Editing a Minibinder against a Pseudomonas Thioesterase Family Protein

The target is a thioesterase family protein from Pseudomonas.

Target sequence: MSNDPALHDFAVRSSDKIRYADTDRQGHVNNAVFATFLETGRVEIIYDPHAPLAEPGSEFVIARLELDLRAELRWPGTVQIGTRVATLGKSSMTLEQALFQDGRCAALATTVIVQIDAQSRRSKPFGEEARRRLGALTTAADSFAVK

Starting binder sequence, a minibinder: KKLKFHIRLRFRLDDDDDDALFRFRFKFYIGFLEKRLRSLFFDPDDISDVDVDFSGGYVTVTVRFSFDSNLHALFPRASEIVSVVASIVDEARQ

Predicted structure:
């Protein structure tokens, strides 16, 4: 069996359309664009317009980002984006993400995000509602963030 | 106290890549990486280290940041930073 995750291993699933402008001469998506697809998945959790995660007066910052680019994405088509919460700390969360095209895992990512107070710029604990929502996105599947 | 941040990107190299030419171009472009990143939204002194490793059919780039005691909001700019670093692989494959 492959050690790669599958899209169904992720609690949050997003998609994005691959643009012709994002490709090189051979029709492969530029590596620089993979970050944009991963961001789509993160903001759908953090900036859900119906229930924003950030509390008034708070911001999110990325403290750590690791990205493993494993295979090409190609035009035309779509990319599927899996996002899950691997760990949830007092003021931080670790997200795991993967990019898929046609069932093939093209990238893995681990992102540590910290909530801060916008004025003091110090870390700020998640409120109860945010912890509840993030807890619901925590997966039982094997984590690739453990080191 | 300084806060530490890092971005680590690992890129699989295809069998068709010219490792010698790719490595030469990569080293050339990585020499300008700090200038390109420092032109973004940081204090130039916030970059503490850039490491490049070629092994196992991959190239791995690690950029480490060390900020003042207050966190800076890097969230909307993280993909820009990753994009700048990843573009070096794209350029080296030319």
């Amino acid at each position: 069996m492959s050690n790669d995750p599958a899209l169904h291993d992720f609690a949050v699933r997003s998609s994005d359309k691959i643009r012709y402008a994002d490709t090189d001469r051979q029709g492969h998506v530029n590596n620089a664009v993979f970050a944009t697809f991963l961001e789509t998945g993160r903001v759908e959790i953090i900036y859900d317009p119906h229930a924003p995660l950030a509390e008034p007066g708070s911001e999110f910052v990325i403290a750590r980002l690791e990205l493993d680019l494993r295979a090409e994405l190609r035009w035309p088509g779509t990319v599927q984006i899996g996002t899950r919460v691997a760990t949830l700390g007092k003021s931080s969360m670790t997200l795991e993400q993967a990019l898929f095209q046609d069932g093939r895992c093209a990238a893995l990512a681990t992102t540590v995000i910290v909530q801060i107070d916008a004025q003091s710029r110090r870390s700020k604990p998640f409120g109860e509602e945010a912890r509840r929502r993030l807890g619901a996105l925590t997966t039982a599947a094997d984590s690739f963030a453990v080191k | 106290k300084k806060l530490k941040f890092h971005i680590r990107l690992r890129f699989r190299l295809d069998d068709d890549d010219d490792d010698a030419l790719f490595r030469f171009r990569f080293k050339f472009y990585i020499g300008f990486l700090e200038k390109r990143l420092r032109s973004l939204f940081f204090d130039p002194d916030d970059i503490s280290d850039v490491d490049v490793d070629f092994s196992g059919g991959y190239v791995t780039v690690t950029v480490r940041f060390s900020f003042d005691s207050n966190l800076h909001a890097l969230f909307p700019r993280a993909s820009e930073i990753v994009s700048v670093v990843a573009s070096i692989v794209d350029e080296a494959r030319q």

Nothing here was measured at the bench: the structures, the contacts and every effect on binding are computed predictions.

Trial 1. The edit is L3Y, made on the starting design. Leu3 sits at the beginning of the binder's first strand and has no steady contact with the target. The way I see it, L3Y is a predicted gain for binding, and it becomes the current lead. Tyr3 now makes a side-chain hydrogen bond to the backbone of the target's Arg121. Nearby, the binder's His6 adds a backbone-to-backbone hydrogen bond with the target's Ala63, while Phe75 gives up its packing on Val61. The likely reason is that tyrosine brings a polar hydroxyl along with its ring, where leucine could offer no side-chain hydrogen bond.

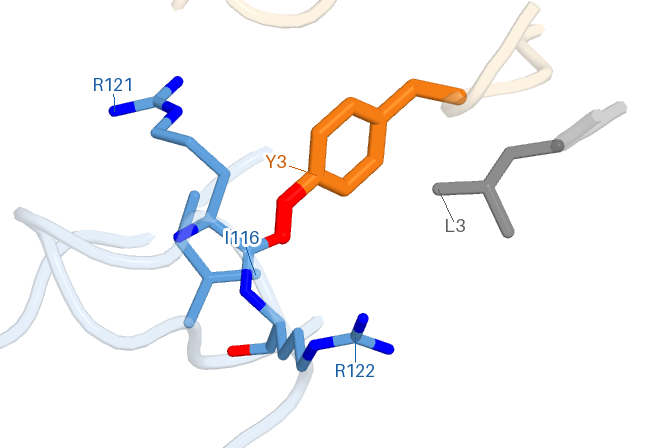
Close-up of L3Y, with the old leucine in gray, the new tyrosine in orange and the target's Ile116, Arg121 and Arg122 in blue. Dashes in these pictures mark polar contacts in a single prediction; the text follows the consensus of the predictions, so the two can differ.

Trial 2. Two edits go in together on the current lead: R10K/F75I. Arg10, in the first strand, pairs through its backbone with the target's Leu67 and Leu69, packs on Asp68 and Lys147, and hydrogen-bonds through its side chain to the backbone of Lys147. Phe75, in the binder's second helix, packs against a broad group of target residues: Arg42, Val43, Ile46, Tyr47, Phe60, Ile62 and Ile113. Binding to the target under R10K/F75I is predicted to be badly impaired, so the current lead stays. Lys10 keeps every contact that Arg10 had. Ile75 keeps only Ile62. That points to position 75, where isoleucine is smaller than phenylalanine and has no ring, though the pair was never split to prove it.

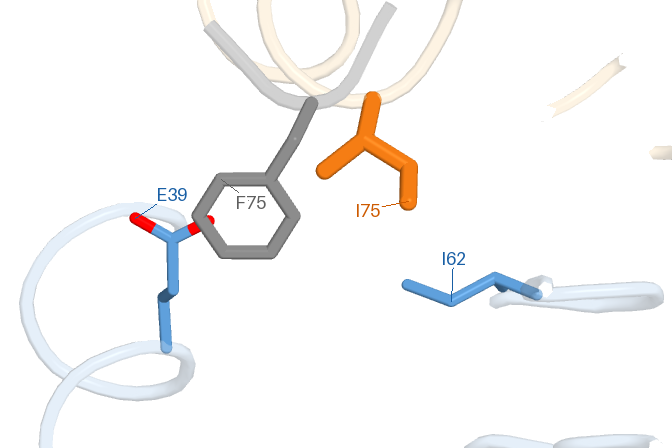
Close-up of F75I, with the old binder laid onto the new pose and the target's Glu39 and Ile62 shown.

Trial 3. The edits are L9I/S79T. Leu9, in the first strand, packs on the target's Leu67. Ser79, in the second helix, hydrogen-bonds to the target's Glu39. Introducing L9I/S79T into the binder increases its predicted affinity for the target, and the pair joins the current lead. Ile9 packs on Leu69 instead of Leu67. Thr79 keeps the bond to Glu39, adds one to Arg42, and packs on Ala35 and Glu39. The binder's Arg10 also gains a salt bridge with Asp68, while Phe11 loses its packing on Asn31 and Leu69. A fair inference is that threonine helps by keeping serine's hydroxyl and adding a methyl group, but the two edits share the credit.

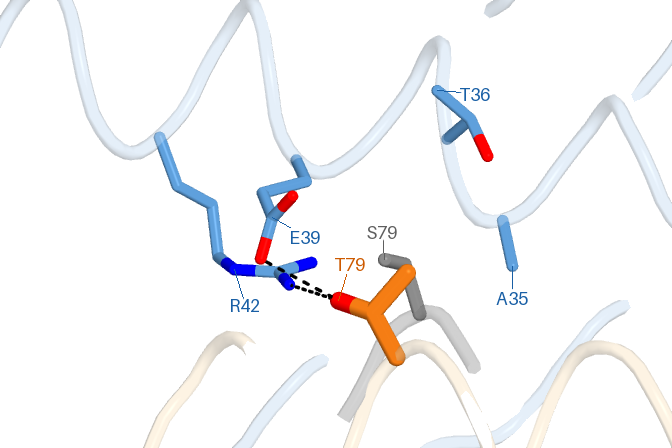
Close-up of S79T beside the target's Ala35, Thr36, Glu39 and Arg42.

Trial 4. Four edits arrive at once: K4Y/L74I/A86Y/D90Q. Lys4, in the first strand, just grazes the target's Ala63. Leu74, in the loop before the second helix, packs on Glu59 and Val61. In that helix, Ala86 has only slight contact with Asn31 and Ala32, and Asp90 packs on Asn31 and hydrogen-bonds to it. Following K4Y/L74I/A86Y/D90Q, the modelled complex with the target is much less stable, and the current lead stays. Tyr4 does no more than Lys4 did. Ile74 moves its packing to Ile62, Tyr86 packs on Asn30 and Asn31, and Gln90 holds nothing steadily. Phe75, unedited, loses Ile46 and Phe60. The bulk of Tyr86 may disturb the helix's fit, but with four changes the blame can't be assigned.

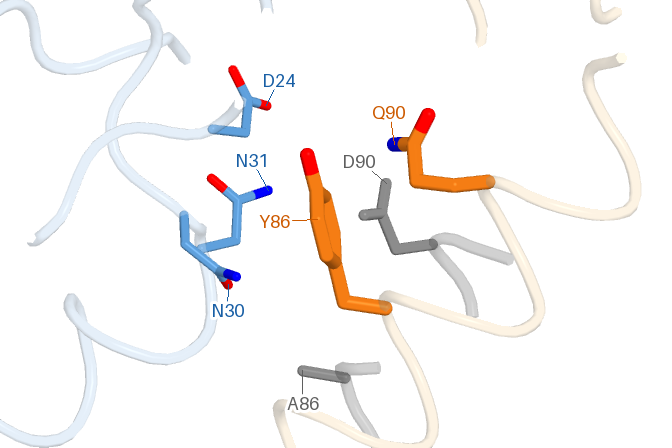
Close-up of A86Y and D90Q, with the old binder laid onto the new pose and the target's Asp24, Asn30 and Asn31 shown.

Trial 5. Again four edits: K4Y/I9R/A73V/A78V. Lys4 still only grazes Ala63. Ile9 packs on the target's Leu69. Ala73, in the loop, packs on Val61 and pairs backbone to backbone with Ile62. Ala78, in the second helix, packs on Ile62. K4Y/I9R/A73V/A78V against the target: strongly unfavorable, by prediction. The current lead stays. The model can't place this variant on the target with any confidence, so there are no new contacts to read. My suspicion falls on I9R, which puts a charged side chain where a greasy one packed on leucine, but the bundle doesn't isolate it.

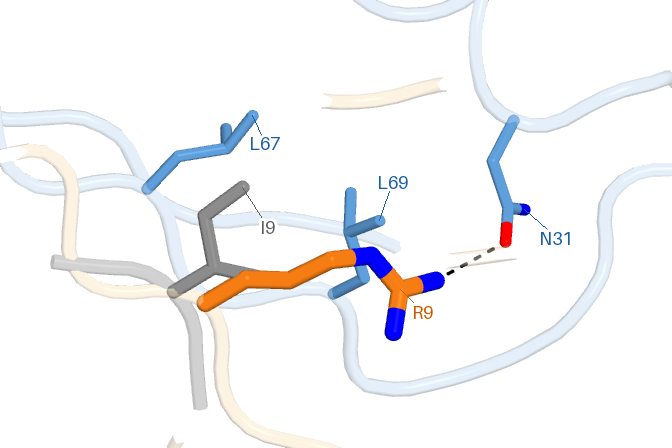
Close-up of I9R beside the target's Asn31, Leu67 and Leu69.

Trial 6. The edits are R8H/L71D. Arg8, in the first strand, pairs through its backbone with the target's Leu65 and Leu67, and its side chain packs on Glu66 and forms a salt bridge with it. Leu71, in the loop, packs on the target's Arg121. Given R8H/L71D, the variant is expected to fall far short of the current lead in binding the target, so the lead is unchanged. His8 keeps the backbone pairing with Leu65 but loses the one with Leu67, along with both contacts to Glu66. Asp71 has only marginal contact with Arg121, despite the opposite charges. The weakened strand pairing is a plausible cause, though either edit could be responsible.

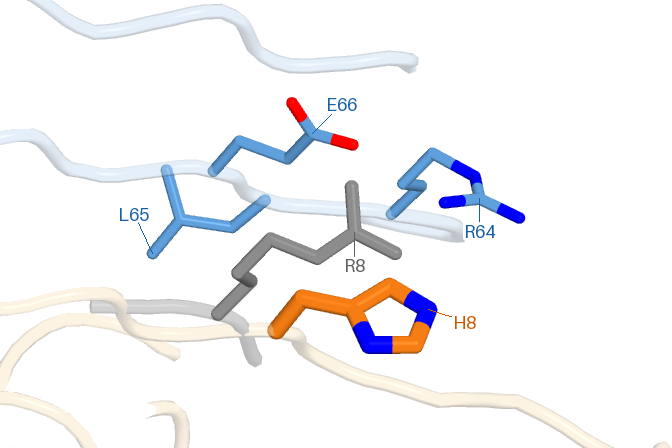
Close-up of R8H beside the target's Arg64, Leu65 and Glu66.

Trial 7. Four edits: F5L/R8M/A86V/S87D. Phe5, in the first strand, packs on the target's Ile62 and Ala63. Arg8 has the backbone pairing and the Glu66 salt bridge just described. In the second helix, Ala86 lightly meets Asn31 and Ala32, and Ser87 lightly meets Ala32. The way I see it, F5L/R8M/A86V/S87D is a predicted gain for binding, and all four edits enter the current lead. Leu5 keeps both of Phe5's contacts. Met8 keeps the backbone pairing and the packing on Glu66 but gives up the salt bridge. Val86 now packs properly on Asn31 and Ala32, Asp87 hydrogen-bonds to Asn30, and Ile9 regains Leu67. The new helix contacts probably help, since valine offers more greasy surface than alanine, but the gain belongs to the set.

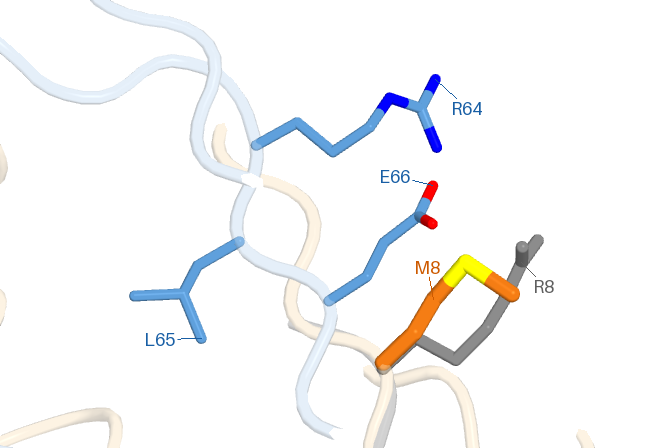
Close-up of R8M beside the target's Arg64, Leu65 and Glu66.

Trial 8. A single edit, S83K. Ser83, in the second helix, packs on the target's Ala32 and hydrogen-bonds through its side chain to that residue's backbone. Binding to the target under S83K is predicted to be preserved, so the current lead stays as it is. Lys83 still packs on Ala32, and it trades the old hydrogen bond for one to Thr36. One polar contact replacing another would account for the even result.

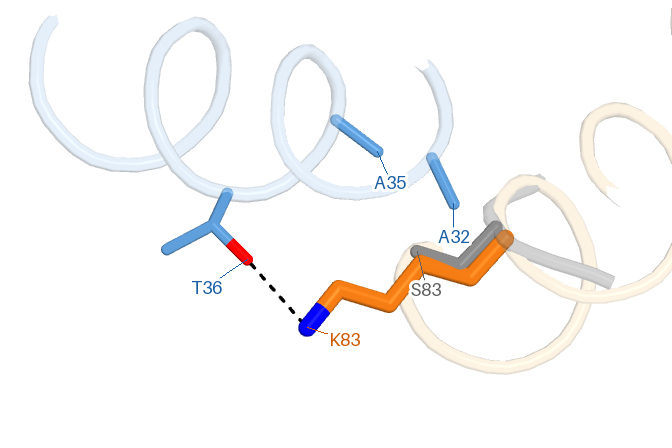
Close-up of S83K beside the target's Ala32, Ala35 and Thr36.

Trial 9. The edits are M8R/S69L. Met8 pairs through its backbone with Leu65 and Leu67 and packs on Glu66. Ser69, in the loop before the second helix, has no steady target contact. Introducing M8R/S69L into the binder decreases its predicted affinity for the target, and the current lead stays. Arg8 recovers the salt bridge with Glu66 and reaches the backbone of Val146 and Lys147. Leu69 only brushes Arg121. Next to it, the binder's Asn70 loses its packing on Val61 and its hydrogen bonds to Arg121. The loss at Asn70 looks like the cost, perhaps because leucine is bulkier than serine, but this trial alone can't separate the edits.

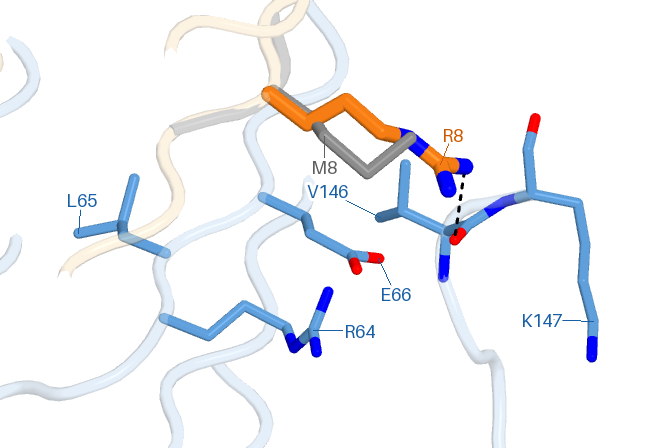
Close-up of M8R beside the target's Arg64, Leu65, Glu66, Val146 and Lys147.

Trial 10. One edit, I7R. Ile7, in the first strand, makes only slight contact with the target's Leu65. Following I7R, the modelled complex with the target is much less stable, and the current lead stays. No confident placement on the target comes out of the model, so the contacts can't explain the result. What is certain is the change in character: a compact greasy side chain becomes a long charged one, and that is probably what the design can't absorb.

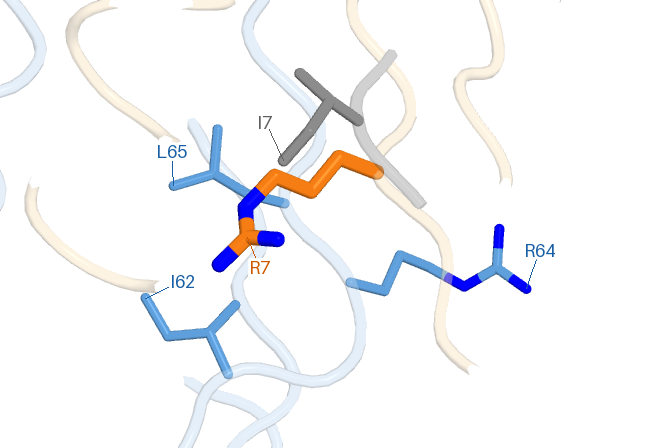
Close-up of I7R, with the variant laid onto the earlier design's pose and the target's Ile62, Arg64 and Leu65 shown.

Trial 11. The edits are Y29L/S69L. Tyr29, in the binder's first helix, has no steady target contact, and neither does Ser69. Y29L/S69L against the target: unfavorable, as predicted by the model. The current lead stays. Leu29 still touches nothing on the target. Leu69 packs on Arg121, yet Asn70 again loses Val61 and its hydrogen bonds to Arg121. The likely reading is that greasy packing on an arginine doesn't repay those lost polar contacts, although Y29L may contribute in ways the contacts don't show.

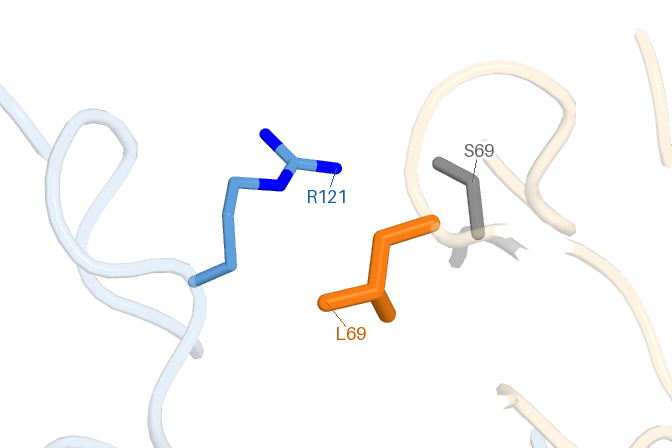
Close-up of S69L beside the target's Arg121.

Trial 12. The edits are S69L/P76H. Ser69 is as before, and Pro76, near the start of the second helix, only skims the target's Glu39. Given S69L/P76H, the variant is expected to fall short of the current lead in binding the target, and the lead stays. His76 gains a hydrogen bond to Glu39. Leu69 barely meets Arg121, and Asn70 loses the same contacts as in the two earlier S69L trials. The new bond evidently doesn't make up the difference, and the repeated loss at Asn70 is the likelier cause.

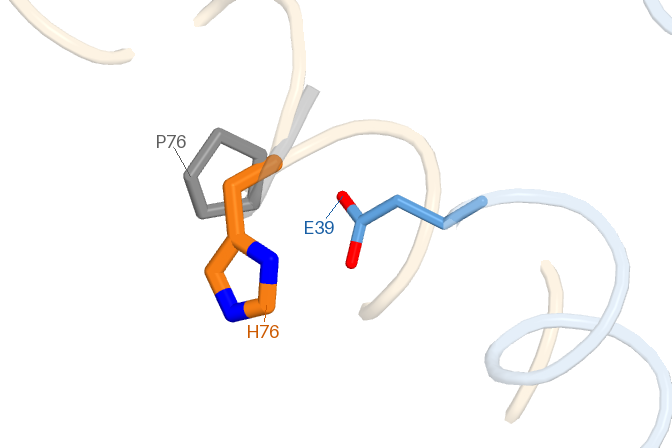
Close-up of P76H beside the target's Glu39.

Trial 13. A single edit, L71H. Leu71, in the loop, packs on the target's Arg121. The way I see it, L71H is a predicted non-event for binding, and the current lead stays. His71 packs on Arg121 just as leucine did. The contact survives the change in side chain, which fits the flat outcome.

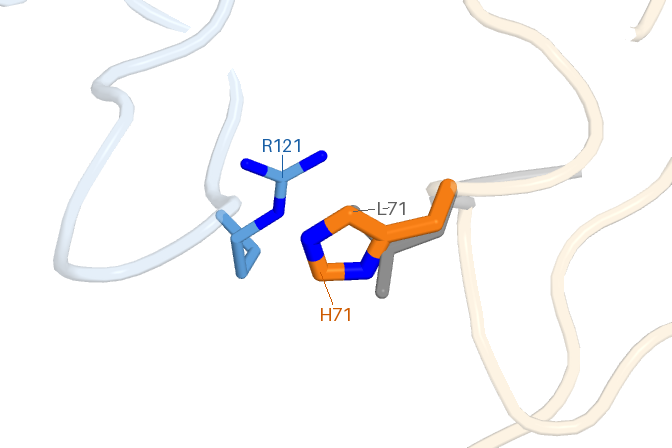
Close-up of L71H beside the target's Arg121.

Trial 14. M8R returns, this time alone. Met8 has its backbone pairing with Leu65 and Leu67 and its packing on Glu66. Binding to the target under M8R is predicted to hold level with the current lead, which stays. Arg8 regains the salt bridge with Glu66, but it also sits near the like-charged Arg64, and Leu71 loses its packing on Arg121. The attraction and the repulsion may roughly cancel. This also sheds light on trial 9: with M8R neutral by itself, S69L becomes the likelier source of that loss.

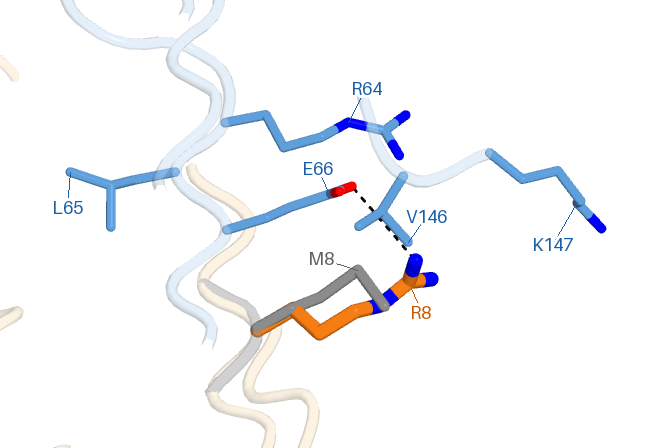
Close-up of M8R on its own, with the target's Arg64, Leu65, Glu66, Val146 and Lys147.

Trial 15. Four edits: R10Y/V82I/D90T/R93V. Arg10 pairs through its backbone with Leu67 and Leu69 and forms a salt bridge with the target's Asp68. In the second helix, Val82 packs on Ala35 and Leu65, Asp90 packs on and hydrogen-bonds to Asn31, and Arg93 lightly meets Asn31 and Leu69. Introducing R10Y/V82I/D90T/R93V into the binder decreases its predicted affinity for the target, so the current lead stays. Tyr10 packs widely, on Glu66, Asp68, Val146 and Lys147, and hydrogen-bonds to Glu66, but the salt bridge is gone. Ile82 matches Val82. Thr90 keeps the packing without the hydrogen bond, and Val93 holds nothing. The lost charge pairing and polar contact may explain the drop, but no single edit can be named.

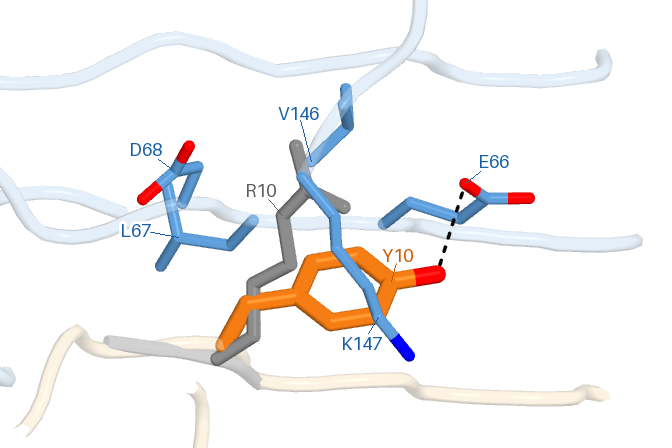
Close-up of R10Y beside the target's Glu66, Leu67, Asp68, Val146 and Lys147.

Trial 16. The edits are A78V/V82T, both in the second helix. Ala78 packs on the target's Ile62, and Val82 packs on Ala35 and Leu65. Following A78V/V82T, the modelled complex with the target is equally stable, and the current lead stays. Val78 keeps Ile62. Thr82 keeps Ala35 but lets go of Leu65. Both replacements are modest in size, which may be why the helix tolerates them together.

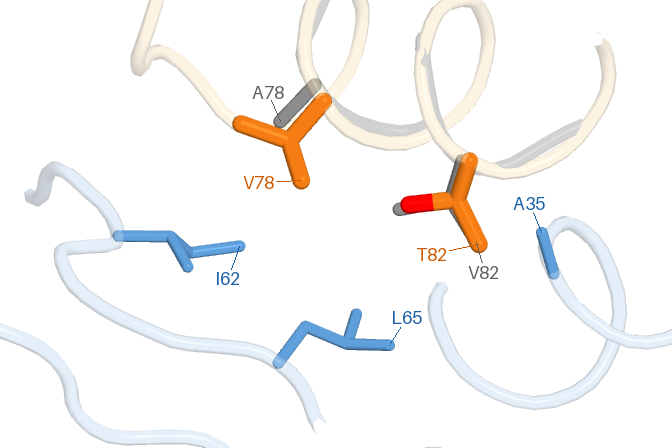
Close-up of V82T and A78V beside the target's Ala35, Ile62 and Leu65.

Trial 17. Four edits: K4D/L74I/S83D/V86F. Lys4 grazes Ala63, Leu74 packs on Glu59 and Val61, Ser83 packs on Ala32 and hydrogen-bonds to its backbone, and Val86 packs on Asn31 and Ala32. K4D/L74I/S83D/V86F against the target: strongly unfavorable, again by prediction. The current lead stays. Asp4 does no more than Lys4. Ile74 loses its steady contacts, and Asp83 keeps the packing but not the hydrogen bond. Phe86 exchanges Ala32 for Leu69, while Ile9 loses both Leu67 and Leu69. One possibility is that the large ring at 86 crowds its surroundings, but the four edits can't be told apart.

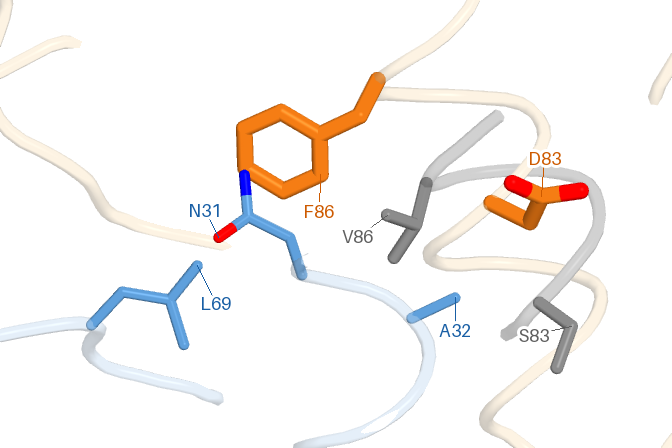
Close-up of V86F and S83D, with the old binder laid onto the new pose and the target's Asn31, Ala32 and Leu69 shown.

The best design overall is therefore the one from trial 7, carrying L3Y, L9I/S79T and F5L/R8M/A86V/S87D, and it is predicted to bind far better than the start.

Final binder sequence: KKYKLHIMIRFRLDDDDDDALFRFRFKFYIGFLEKRLRSLFFDPDDISDVDVDFSGGYVTVTVRFSFDSNLHALFPRATEIVSVVVDIVDEARQ

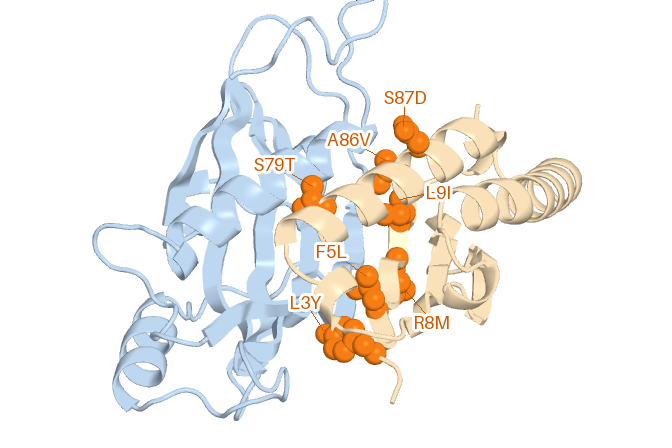
The whole final complex, with the target in pale blue, the binder in pale orange and the side chains that differ from the start as orange spheres.

So what does this target want from a binder? The predictions favor a first strand that pairs through its backbone with target residues 63 to 69. Along it, keep greasy side chains at 5 and 9, and at 7 as well, where arginine alone is heavily penalized. Arginine at 9 also looks risky, though it was tried only in a bundle. Position 8 accepts methionine or arginine about equally. Arginine at 10 suits Asp68, and tyrosine at 3 is favored near Arg121.

In the loop, the predictions favor a small residue at 69, leaving Asn70 free to hold Val61 and Arg121; leucine there accompanies a loss all three times. Position 71 takes leucine or histidine, while aspartate appears only in a failing pair. Leucine at 74 is the safer choice, since isoleucine appears only in two heavily losing bundles.

On the second helix, Phe75 is the broad greasy anchor, and a large aromatic ring looks well worth keeping there. Threonine at 79 suits Glu39. Position 83 accepts serine or lysine, and 78 and 82 tolerate modest changes. Valine at 86 sits in the best design, whereas tyrosine and phenylalanine there appear only in losing bundles. Polar Asp87 and Asp90 suit Asn30 and Asn31. Above all, the predictions advise against putting charge into the strand's greasy positions, or bulk beside Asn70.